Nanobody design against an EthD family reductase

The target is an EthD family reductase from Spongiibacter.

Target sequence: MIKVSISYFRSDDGCFDHDYYLSTHIPMVKEVLGDVCVRCEIDKGMFGAKSEQQAEVVAAVQLYVTSVDDFNEKFSVAQKAIIRDIKNYTNIMPSMQFSEVVSL

Starting nanobody, numbered sequentially along the chain: QVQLQESGGGLVQAGGSLRLSCAASGGTIYTYDMAWFRQAPGKAREFAAGIYPRNFFTDYEDSVKGRFTISRDNAKNTMYLQMNSLKPEDTAVYYCAARNTNEILEDFRESDFAYWGKGTQVTVSS

Predicted complex (target, then binder):
């Protein structure tokens, strides 16, 4: 199982519209991926290791996908539209990583 | 101010491979939009490949897609262009370029790039 992690890190001037991300952007991404996306987890940052500390990650999504190649095939067709939509919910450039899920 | 220096160009036979390097100093390239542009003899400089900050997406000009791979090594502050299945029409001077913008831009337009290397020659013979 391959996991795609997309994270938005807190910055001094960073802002993030969680409602738009959840209701508009992520649904668009899931439609692009179709059956390639097996599971999707969307995170809203709460706080750091202690509740008085700000979360370092403001928002994140974990996309569980069938393969790296399957993800790239679907995503490459829509990449420009996805990037263009980012400015509708944030000024934070996302960080993206592929991981192999090594289950217990 | 970021300073960029390309290396790895040379003469190669058609079907061969080269890896170009772009070493950066005076700034950390992890947060920059980085790109390779190329200029064939008698032609305008054109986009070849681009990479967004923070390991976000890459983009490629159609004629190099599937043959070229852009990448970045943050520990060495260096960007790479792996060029496979080279063709005579890939013959050009290759330039690395950087832009540091507060805007999220969907295209790698030459006019948006402020920092440029001096270029490295790639020659592909038949």
């Amino acid at each position: 199982m391959i996991k795609v992690s997309i994270s938005y890190f807190r910055s001094d001037d960073g802002c993030f519209d969680h409602d738009y991300y959840l209701s508009t952007h992520i649904p668009m991404v899931k439609e692009v991926l179709g059956d390639v996306c097996v599971r999707c987890e969307i995170d809203k940052g709460m706080f750091g290791a202690k509740s008085e500390q700000q979360a370092e990650v403001v928002a994140a999504v974990q996309l569980y996908v069938t393969s790296v190649d399957d993800f790239n095939e679907k995503f490459s067709v829509a990449q420009k539209a996805i990037i263009r939509d980012i400015k509708n919910y944030t000024n934070i450039m996302p960080s993206m990583q592929f991981s192999e899920v090594v289950s217990l | 101010q970021v300073q960029l220096q390309e290396s790895g160009g040379g003469l190669v036979q058609a079907g061969g491979s080269l890896r170009l390097s772009c070493a950066a100093s005076g700034g950390t390239i992890y947060t920059y939009d980085m790109a390779w542009f190329r200029q064939a003899p008698g032609k305008a400089r054109e986009f070849a490949a681009g990479i967004y900050p923070r390991n976000f997406f890459t983009d490629y000009e159609d004629s190099v897609k599937g043959r070229f791979t852009i990448s970045r090594d943050n520990a060495k502050n260096t960007m790479y262009l792996q060029m496979n299945s080279l063709k005579p029409e890939d013959t050009a001077v290759y330039y690395c370029a950087a832009r540091n913008t507060n805007e999220i831009l969907e295209d790698f337009r030459e006019s948006d790039f402020a920092y440029w290397g001096k270029g490295t020659q790639v020659t592909v013979s038949s």

Every structure and binding effect here is a prediction from computer-modelled interfaces, not a measurement.

We begin with p.Tyr30Gly in the nanobody's CDR1, where the tyrosine only grazes the target's Ser95. The change is expected to help, and this becomes our working design. Glycine makes no lasting contact itself, but the nanobody's Arg54 gains a hydrogen bond, backbone to backbone, with target Met96. Removing the ring may let CDR2 settle closer to that strand.

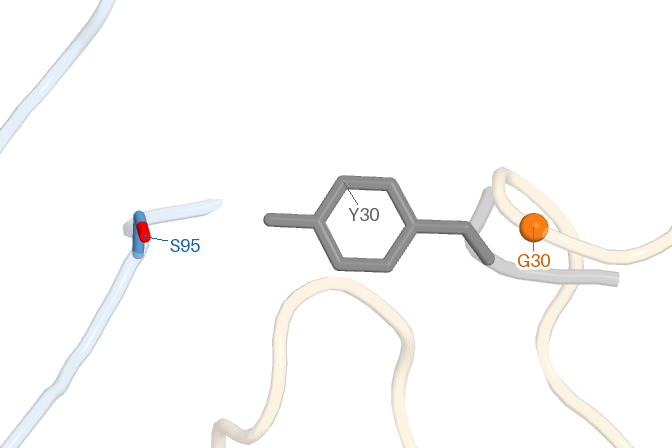
Here is p.Tyr30Gly near Ser95, with the old side chain in gray, the new one in orange and target residues in blue. Here and below, any dashes link polar atoms that lie close in one sampled model; only those that persist from model to model count as bonds in the text.

Round two combines p.Tyr52Glu/p.Glu106Ala. In CDR2, Tyr52 rests against the target's Ile83 and Met93. In CDR3, Glu106 lies along target Ile83 and Arg84 and forms salt bridges with Arg84 and Lys87. Predicted affinity falls sharply, and the model cannot place the nanobody reliably. Adding a charge beside hydrophobic residues and removing one beside basic residues could each be costly, but this pair cannot separate the two.

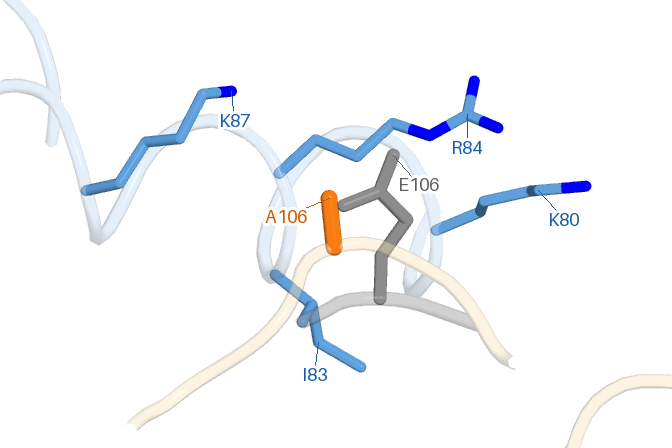
The p.Glu106Ala change is shown with target Lys80, Ile83, Arg84 and Lys87.

Next comes p.Phe57Arg. This CDR2 ring lies against Phe75, Gln79 and Ile83 on the target's helical surface, and against Met96. The calculation strongly disfavors the change and finds no convincing binding arrangement. A long, charged side chain probably suits this largely nonpolar patch poorly.

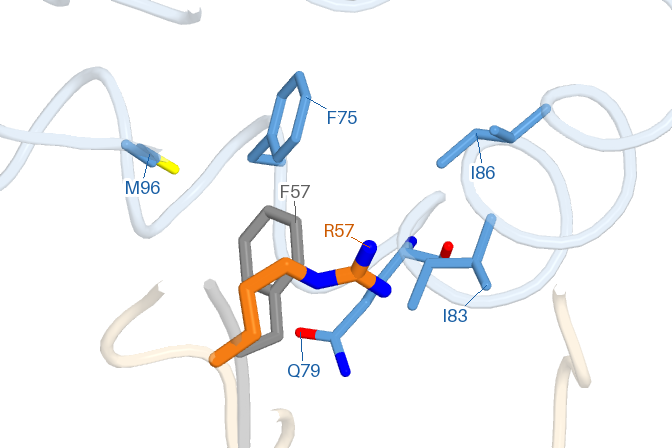
Laid onto the earlier design's pose, p.Phe57Arg appears with target Phe75, Gln79, Ile83, Ile86 and Met96.

In round four we move to CDR3 with p.Ile104Thr. The isoleucine nestles against the target's Ile86, Asn91 and Met93, where a helix gives way to a loop. The change is expected to hurt badly, and the binding pose becomes uncertain. Threonine is branched too, but it is smaller and polar, so it likely fills this niche less well.

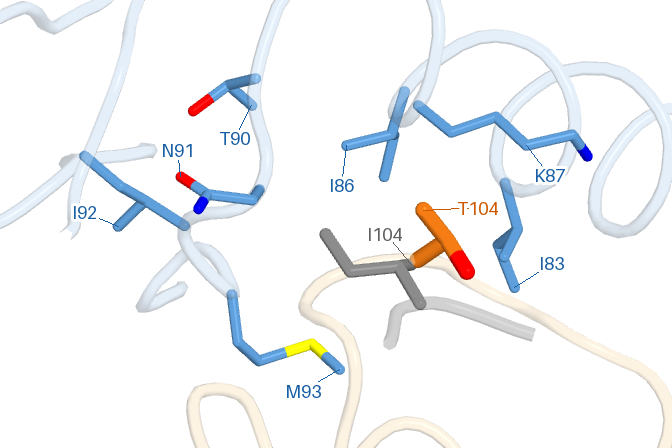
This view lays p.Ile104Thr onto the earlier pose, among target residues including Ile86, Asn91 and Met93.

Now take p.Tyr52Arg by itself, replacing the ring that contacts target Ile83 and Met93. Predicted affinity decreases steeply, with no dependable pose to inspect. Here we can blame position 52 alone, and a reasonable inference is that these hydrophobic neighbors prefer a flat ring to a flexible, charged chain.

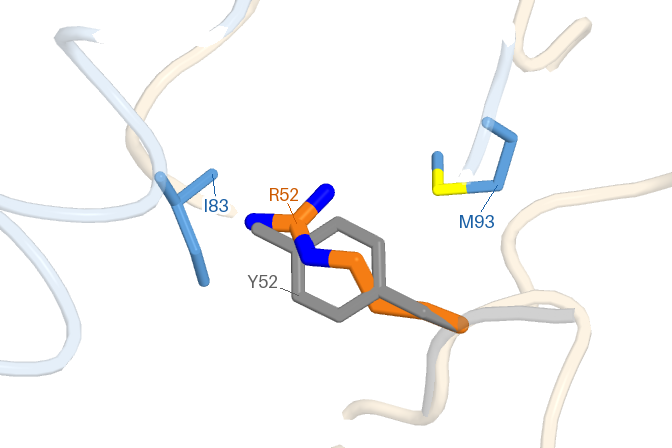
Target Ile83 and Met93 are drawn with p.Tyr52Arg, placed on the earlier design's pose.

Round six is p.Phe57Ala/p.Phe113Leu. Phe57 covers the target's Phe75, Gln79, Ile83 and Met96, while Phe113, in CDR3, has no consistent contact with the target. The pair is heavily disfavored by the calculation, and the complex is poorly defined. Lost packing at 57 might matter, or Phe113 might support the shape of CDR3. We cannot tell which from this result.

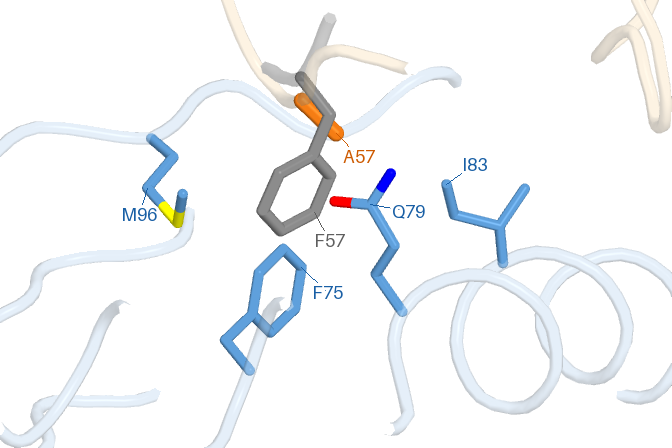
We see p.Phe57Ala beside target Phe75, Gln79, Ile83 and Met96.

With p.Glu106Tyr, we replace the glutamate that pairs with the target's Arg84 and Lys87 and leans on Ile83. There is a large fall in predicted affinity, and the model settles on no clear pose. Tyrosine can pack and form hydrogen bonds, but it cannot make a salt bridge. That suggests this basic stretch of helix wants a negative charge.

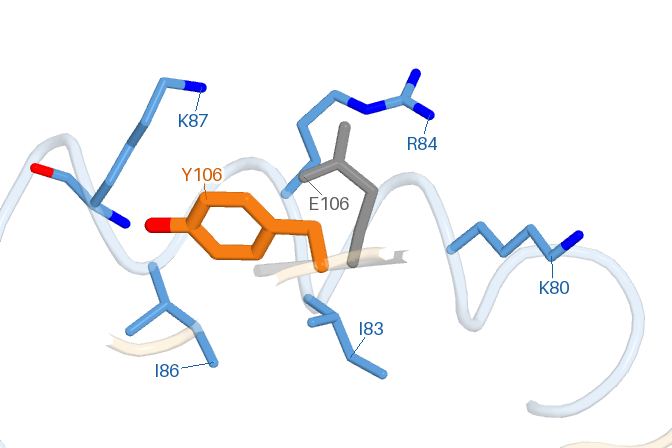
The p.Glu106Tyr change appears with target Lys80, Ile83, Arg84, Ile86 and Lys87.

Round eight brings p.Ile29Val/p.Phe57Gly. Ile29, in CDR1, makes no regular contact, and Phe57 still lies across target Phe75, Gln79, Ile83 and Met96. Together they are expected to hurt a great deal. Val29 stays out of the interface, Gly57 only brushes Gln79, and the nanobody's Phe56 picks up contact with Phe75. Glycine may both uncover the patch and loosen CDR2, though an indirect effect of the valine remains possible.

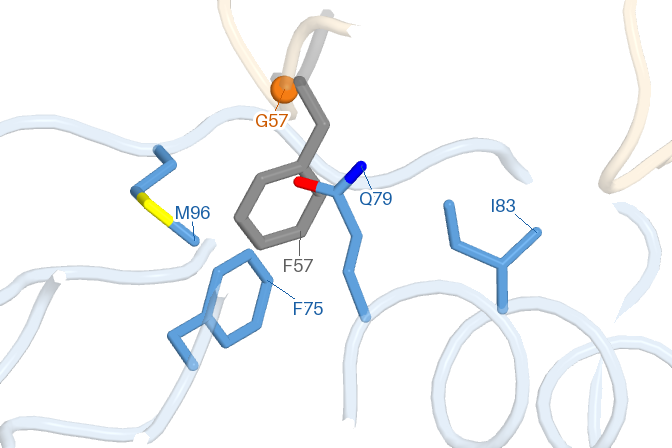
This close-up shows p.Phe57Gly with target Phe75, Gln79, Ile83 and Met96.

Then we have p.Tyr52Phe/p.Phe56Tyr, which takes a hydroxyl off one CDR2 ring and puts one on another. Tyr52 touches the target's Ile83 and Met93, and Phe56 sits among its Ile83, Ile86, Pro94 and Met96. Predicted affinity falls a long way, and no trustworthy pose emerges. The nonpolar surroundings of 56 may have no place for a hydroxyl, or Tyr52 may need its own. Keeping both positions aromatic is not enough.

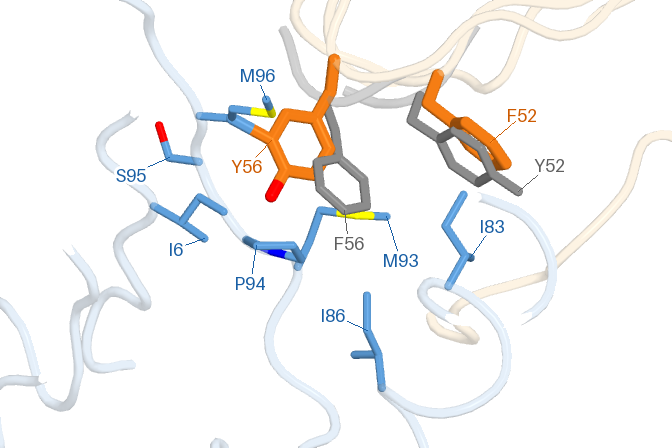
Both p.Tyr52Phe and p.Phe56Tyr are shown, with target residues including Ile83, Ile86, Met93, Pro94 and Met96.

Round ten, p.Ile104Pro, alters the residue tucked against target Ile86, Asn91 and Met93. The calculation disfavors it. Proline keeps those same partners, but the nanobody's Phe57 loses touch with target Met96. Its nonpolar ring may stand in partly for isoleucine, while its different shape and rigid backbone shift the fit elsewhere.

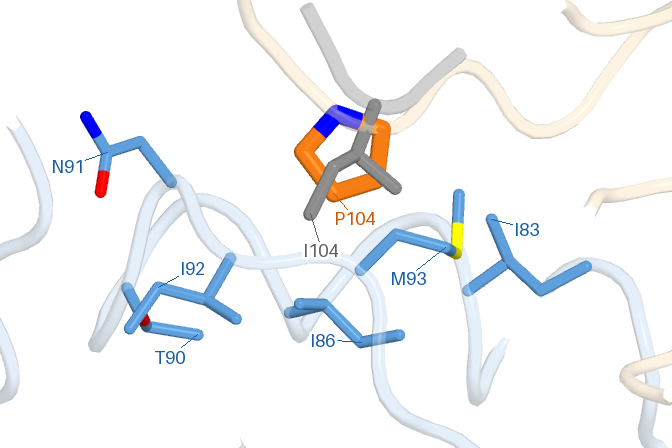
Here p.Ile104Pro sits among target Ile83, Ile86, Thr90, Asn91, Ile92 and Met93.

Back in CDR1, p.Asp33Met replaces an aspartate that makes only glancing contact with the target's Met93. Predicted affinity decreases markedly. The methionine finds no stable partner on the target. Meanwhile, the nanobody's Tyr52 loses Met93, and its Arg54 loses both its contact with Pro94 and its backbone bond to Met96. Perhaps the longer side chain crowds CDR2 out of position.

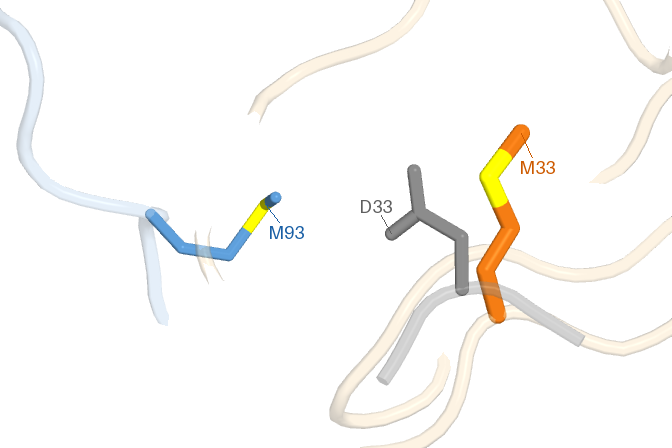
The p.Asp33Met change is drawn beside target Met93.

Round twelve is p.Arg54Asn/p.Phe57Ala. Arg54 runs along the target's Met93, Pro94 and Ser95 and makes the backbone bond with Met96. Phe57 contacts target Phe75, Gln79, Ile83 and Met96. Predicted affinity rises, and we carry both changes into the working design. Asn54 keeps the Met96 bond and the Ser95 contact, and adds a hydrogen bond to the backbone of Met93. Ala57 only skims the helical surface, and the nanobody's Asp59 loses its salt bridge to target Lys80.

Asparagine's short amide is well suited to bonding with exposed backbone, which may offset the lost ring, but neither change is tested alone. Notice that the same alanine was part of a disfavored pair in round six. Phe57 is dispensable in at least this setting.

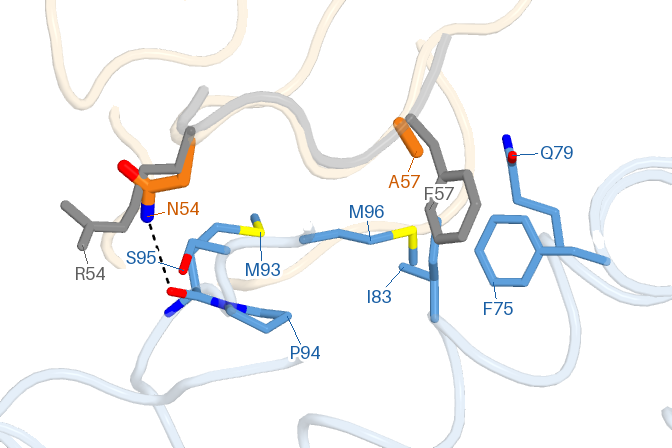
We see p.Arg54Asn and p.Phe57Ala with target Phe75, Gln79, Ile83 and Met93 through Met96.

From that design, we try p.Asp107Gly, removing a CDR3 aspartate that forms a salt bridge with target Lys80. It is expected to hurt severely, and the nanobody's placement becomes unreliable. With Asp59 already disengaged, Lys80 may be left without an acidic partner. Glycine could also make the loop too mobile.

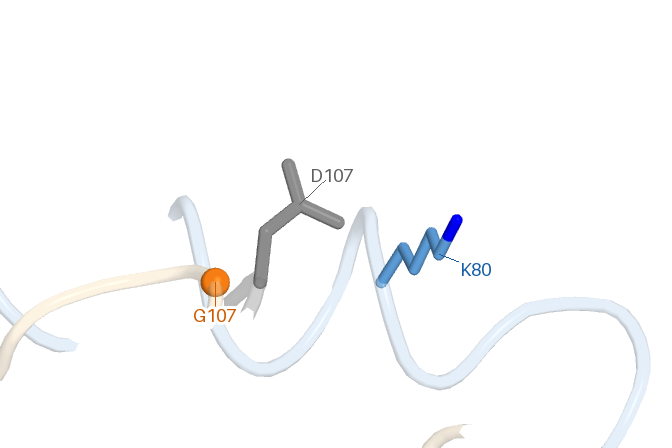
This is p.Asp107Gly next to target Lys80.

Round fourteen pairs p.Asn55Tyr/p.Ile104Val. Asn55, in CDR2, lightly touches the target's Met96, and Ile104 fits against its Ile86, Asn91 and Met93. The calculation comes out strongly against the pair and offers no credible pose. Valine may underfill the niche, in keeping with the threonine and proline results, but a bulky tyrosine in CDR2 could equally be responsible.

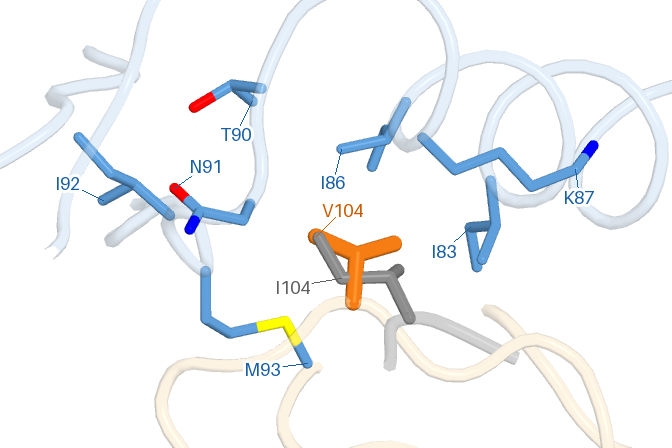
The p.Ile104Val change is shown among target residues including Ile86, Asn91 and Met93.

Now consider p.Asn54Ser. The asparagine bonds to the target backbone at Met93 and Met96 and lies against Ser95. Predicted affinity drops substantially. Serine makes only faint contact with Pro94 and Ser95, and those hydrogen bonds are gone, although the nanobody's Phe56 gains contact with Met93. Being small and polar does not suffice here, and serine probably lacks the reach of the amide.

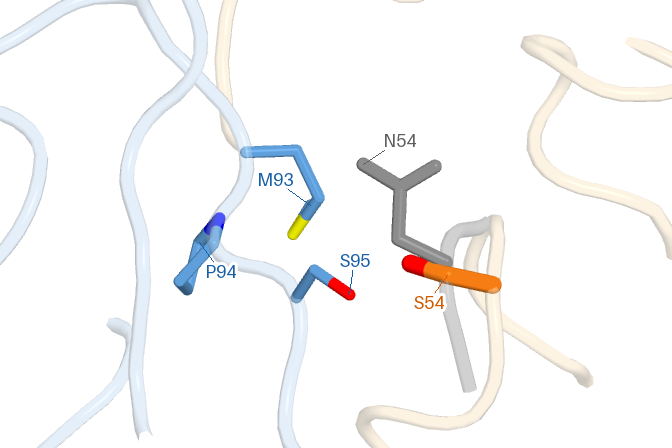
Target Met93, Pro94 and Ser95 are drawn around p.Asn54Ser.

Round sixteen revisits p.Tyr52Arg, now with Asn54 and Ala57 in place and the tyrosine still against target Ile83 and Met93. Once again it is strongly disfavored by the calculation. This time we have a pose, in which arginine keeps both neighbors and the nanobody's Asp59 regains Lys80. However, Asn54 loses its backbone bond to Met96, and Glu106 no longer lies against Lys80 and Ile83. The tyrosine may therefore help position both binding loops.

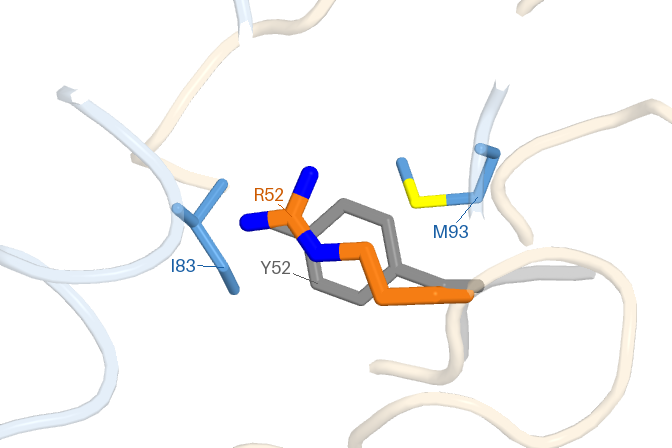
Here p.Tyr52Arg appears with target Ile83 and Met93.

Next is p.Asp33Ala, at the CDR1 aspartate that just reaches the target's Met93. Predicted affinity increases, and the alanine joins the working design. It has no persistent target contact, but its surroundings rearrange. The nanobody's Asn54 gains a hydrogen bond to the backbone of Pro94 while giving up the one with Met96. Phe56 trades Ile86 for Met93, and Asp59 recovers its salt bridge with Lys80. Set beside the methionine result, this suggests that shedding the charge helps when the replacement is small enough to leave CDR2 room.

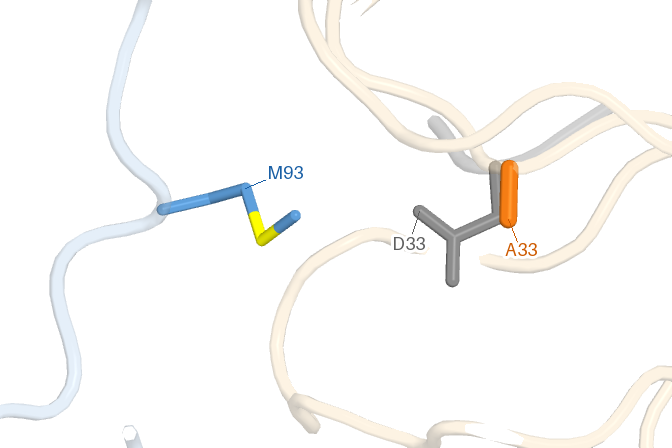
This view shows p.Asp33Ala near target Met93.

Round eighteen makes p.Tyr52Ile/p.Glu106Leu. Tyr52 contacts the target's Ile83 and Met93. Glu106 lies against its Lys80, Ile83 and Arg84, with salt bridges to Arg84 and Lys87. The pair is expected to hurt greatly, and the model gives no well-defined complex. We cannot divide the blame, but hydrophobic side chains evidently do not make up for losing the ring and the charge together.

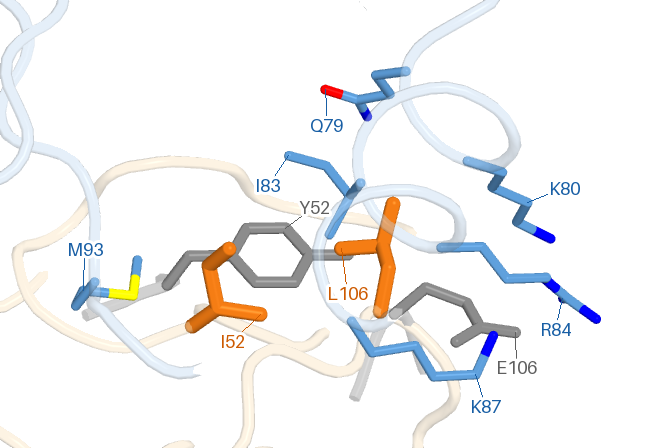
The p.Tyr52Ile and p.Glu106Leu changes appear with target Gln79, Lys80, Ile83, Arg84, Lys87 and Met93.

The best design overall is the one from round seventeen, carrying p.Tyr30Gly/p.Asp33Ala/p.Arg54Asn/p.Phe57Ala. Its predicted affinity is far higher than that of the starting nanobody, and its interface is modelled with confidence.

Final sequence: QVQLQESGGGLVQAGGSLRLSCAASGGTIGTYAMAWFRQAPGKAREFAAGIYPNNFATDYEDSVKGRFTISRDNAKNTMYLQMNSLKPEDTAVYYCAARNTNEILEDFRESDFAYWGKGTQVTVSS

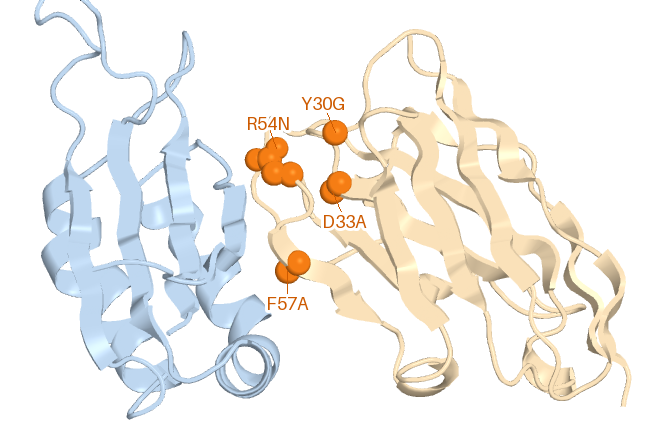
The whole final complex is shown with the target in pale blue, the nanobody in pale orange and the side chains that differ from the start as orange spheres.

So what does this target want from a binder? The predictions favor close-fitting, largely nonpolar side chains over its hydrophobic surface. The nanobody's Tyr52 covers target Ile83 and Met93, Pro53 adds contact with Met93, and Phe56 spans Phe75, Ile83, Met93, Pro94 and Met96. At 104, isoleucine fits against target Ile86, Asn91 and Met93 better than the alternatives tried.

Around that core, the predictions favor matched polar groups. The target's basic helix takes acids, with the nanobody's Glu106 facing Arg84 and Lys87, and its Asp59 and Asp107 facing Lys80. Asn54 offers an amide to the target backbone at Met93 and Pro94, while the backbone of Thr58 bonds with Gln79. At the margin, glycine at 30 and alanine at 33 are favored, apparently because they let CDR2 seat itself.

The calculations advise against removing the acids at 106 and 107, replacing Tyr52, shortening Asn54 to serine, or putting a long side chain such as methionine at 33. Arginine at 57 is disfavored, and alanine there is supported only alongside Asn54. Even a conservative change at Phe56 or Ile104 calls for caution, since every variant that altered either one is predicted to bind more weakly.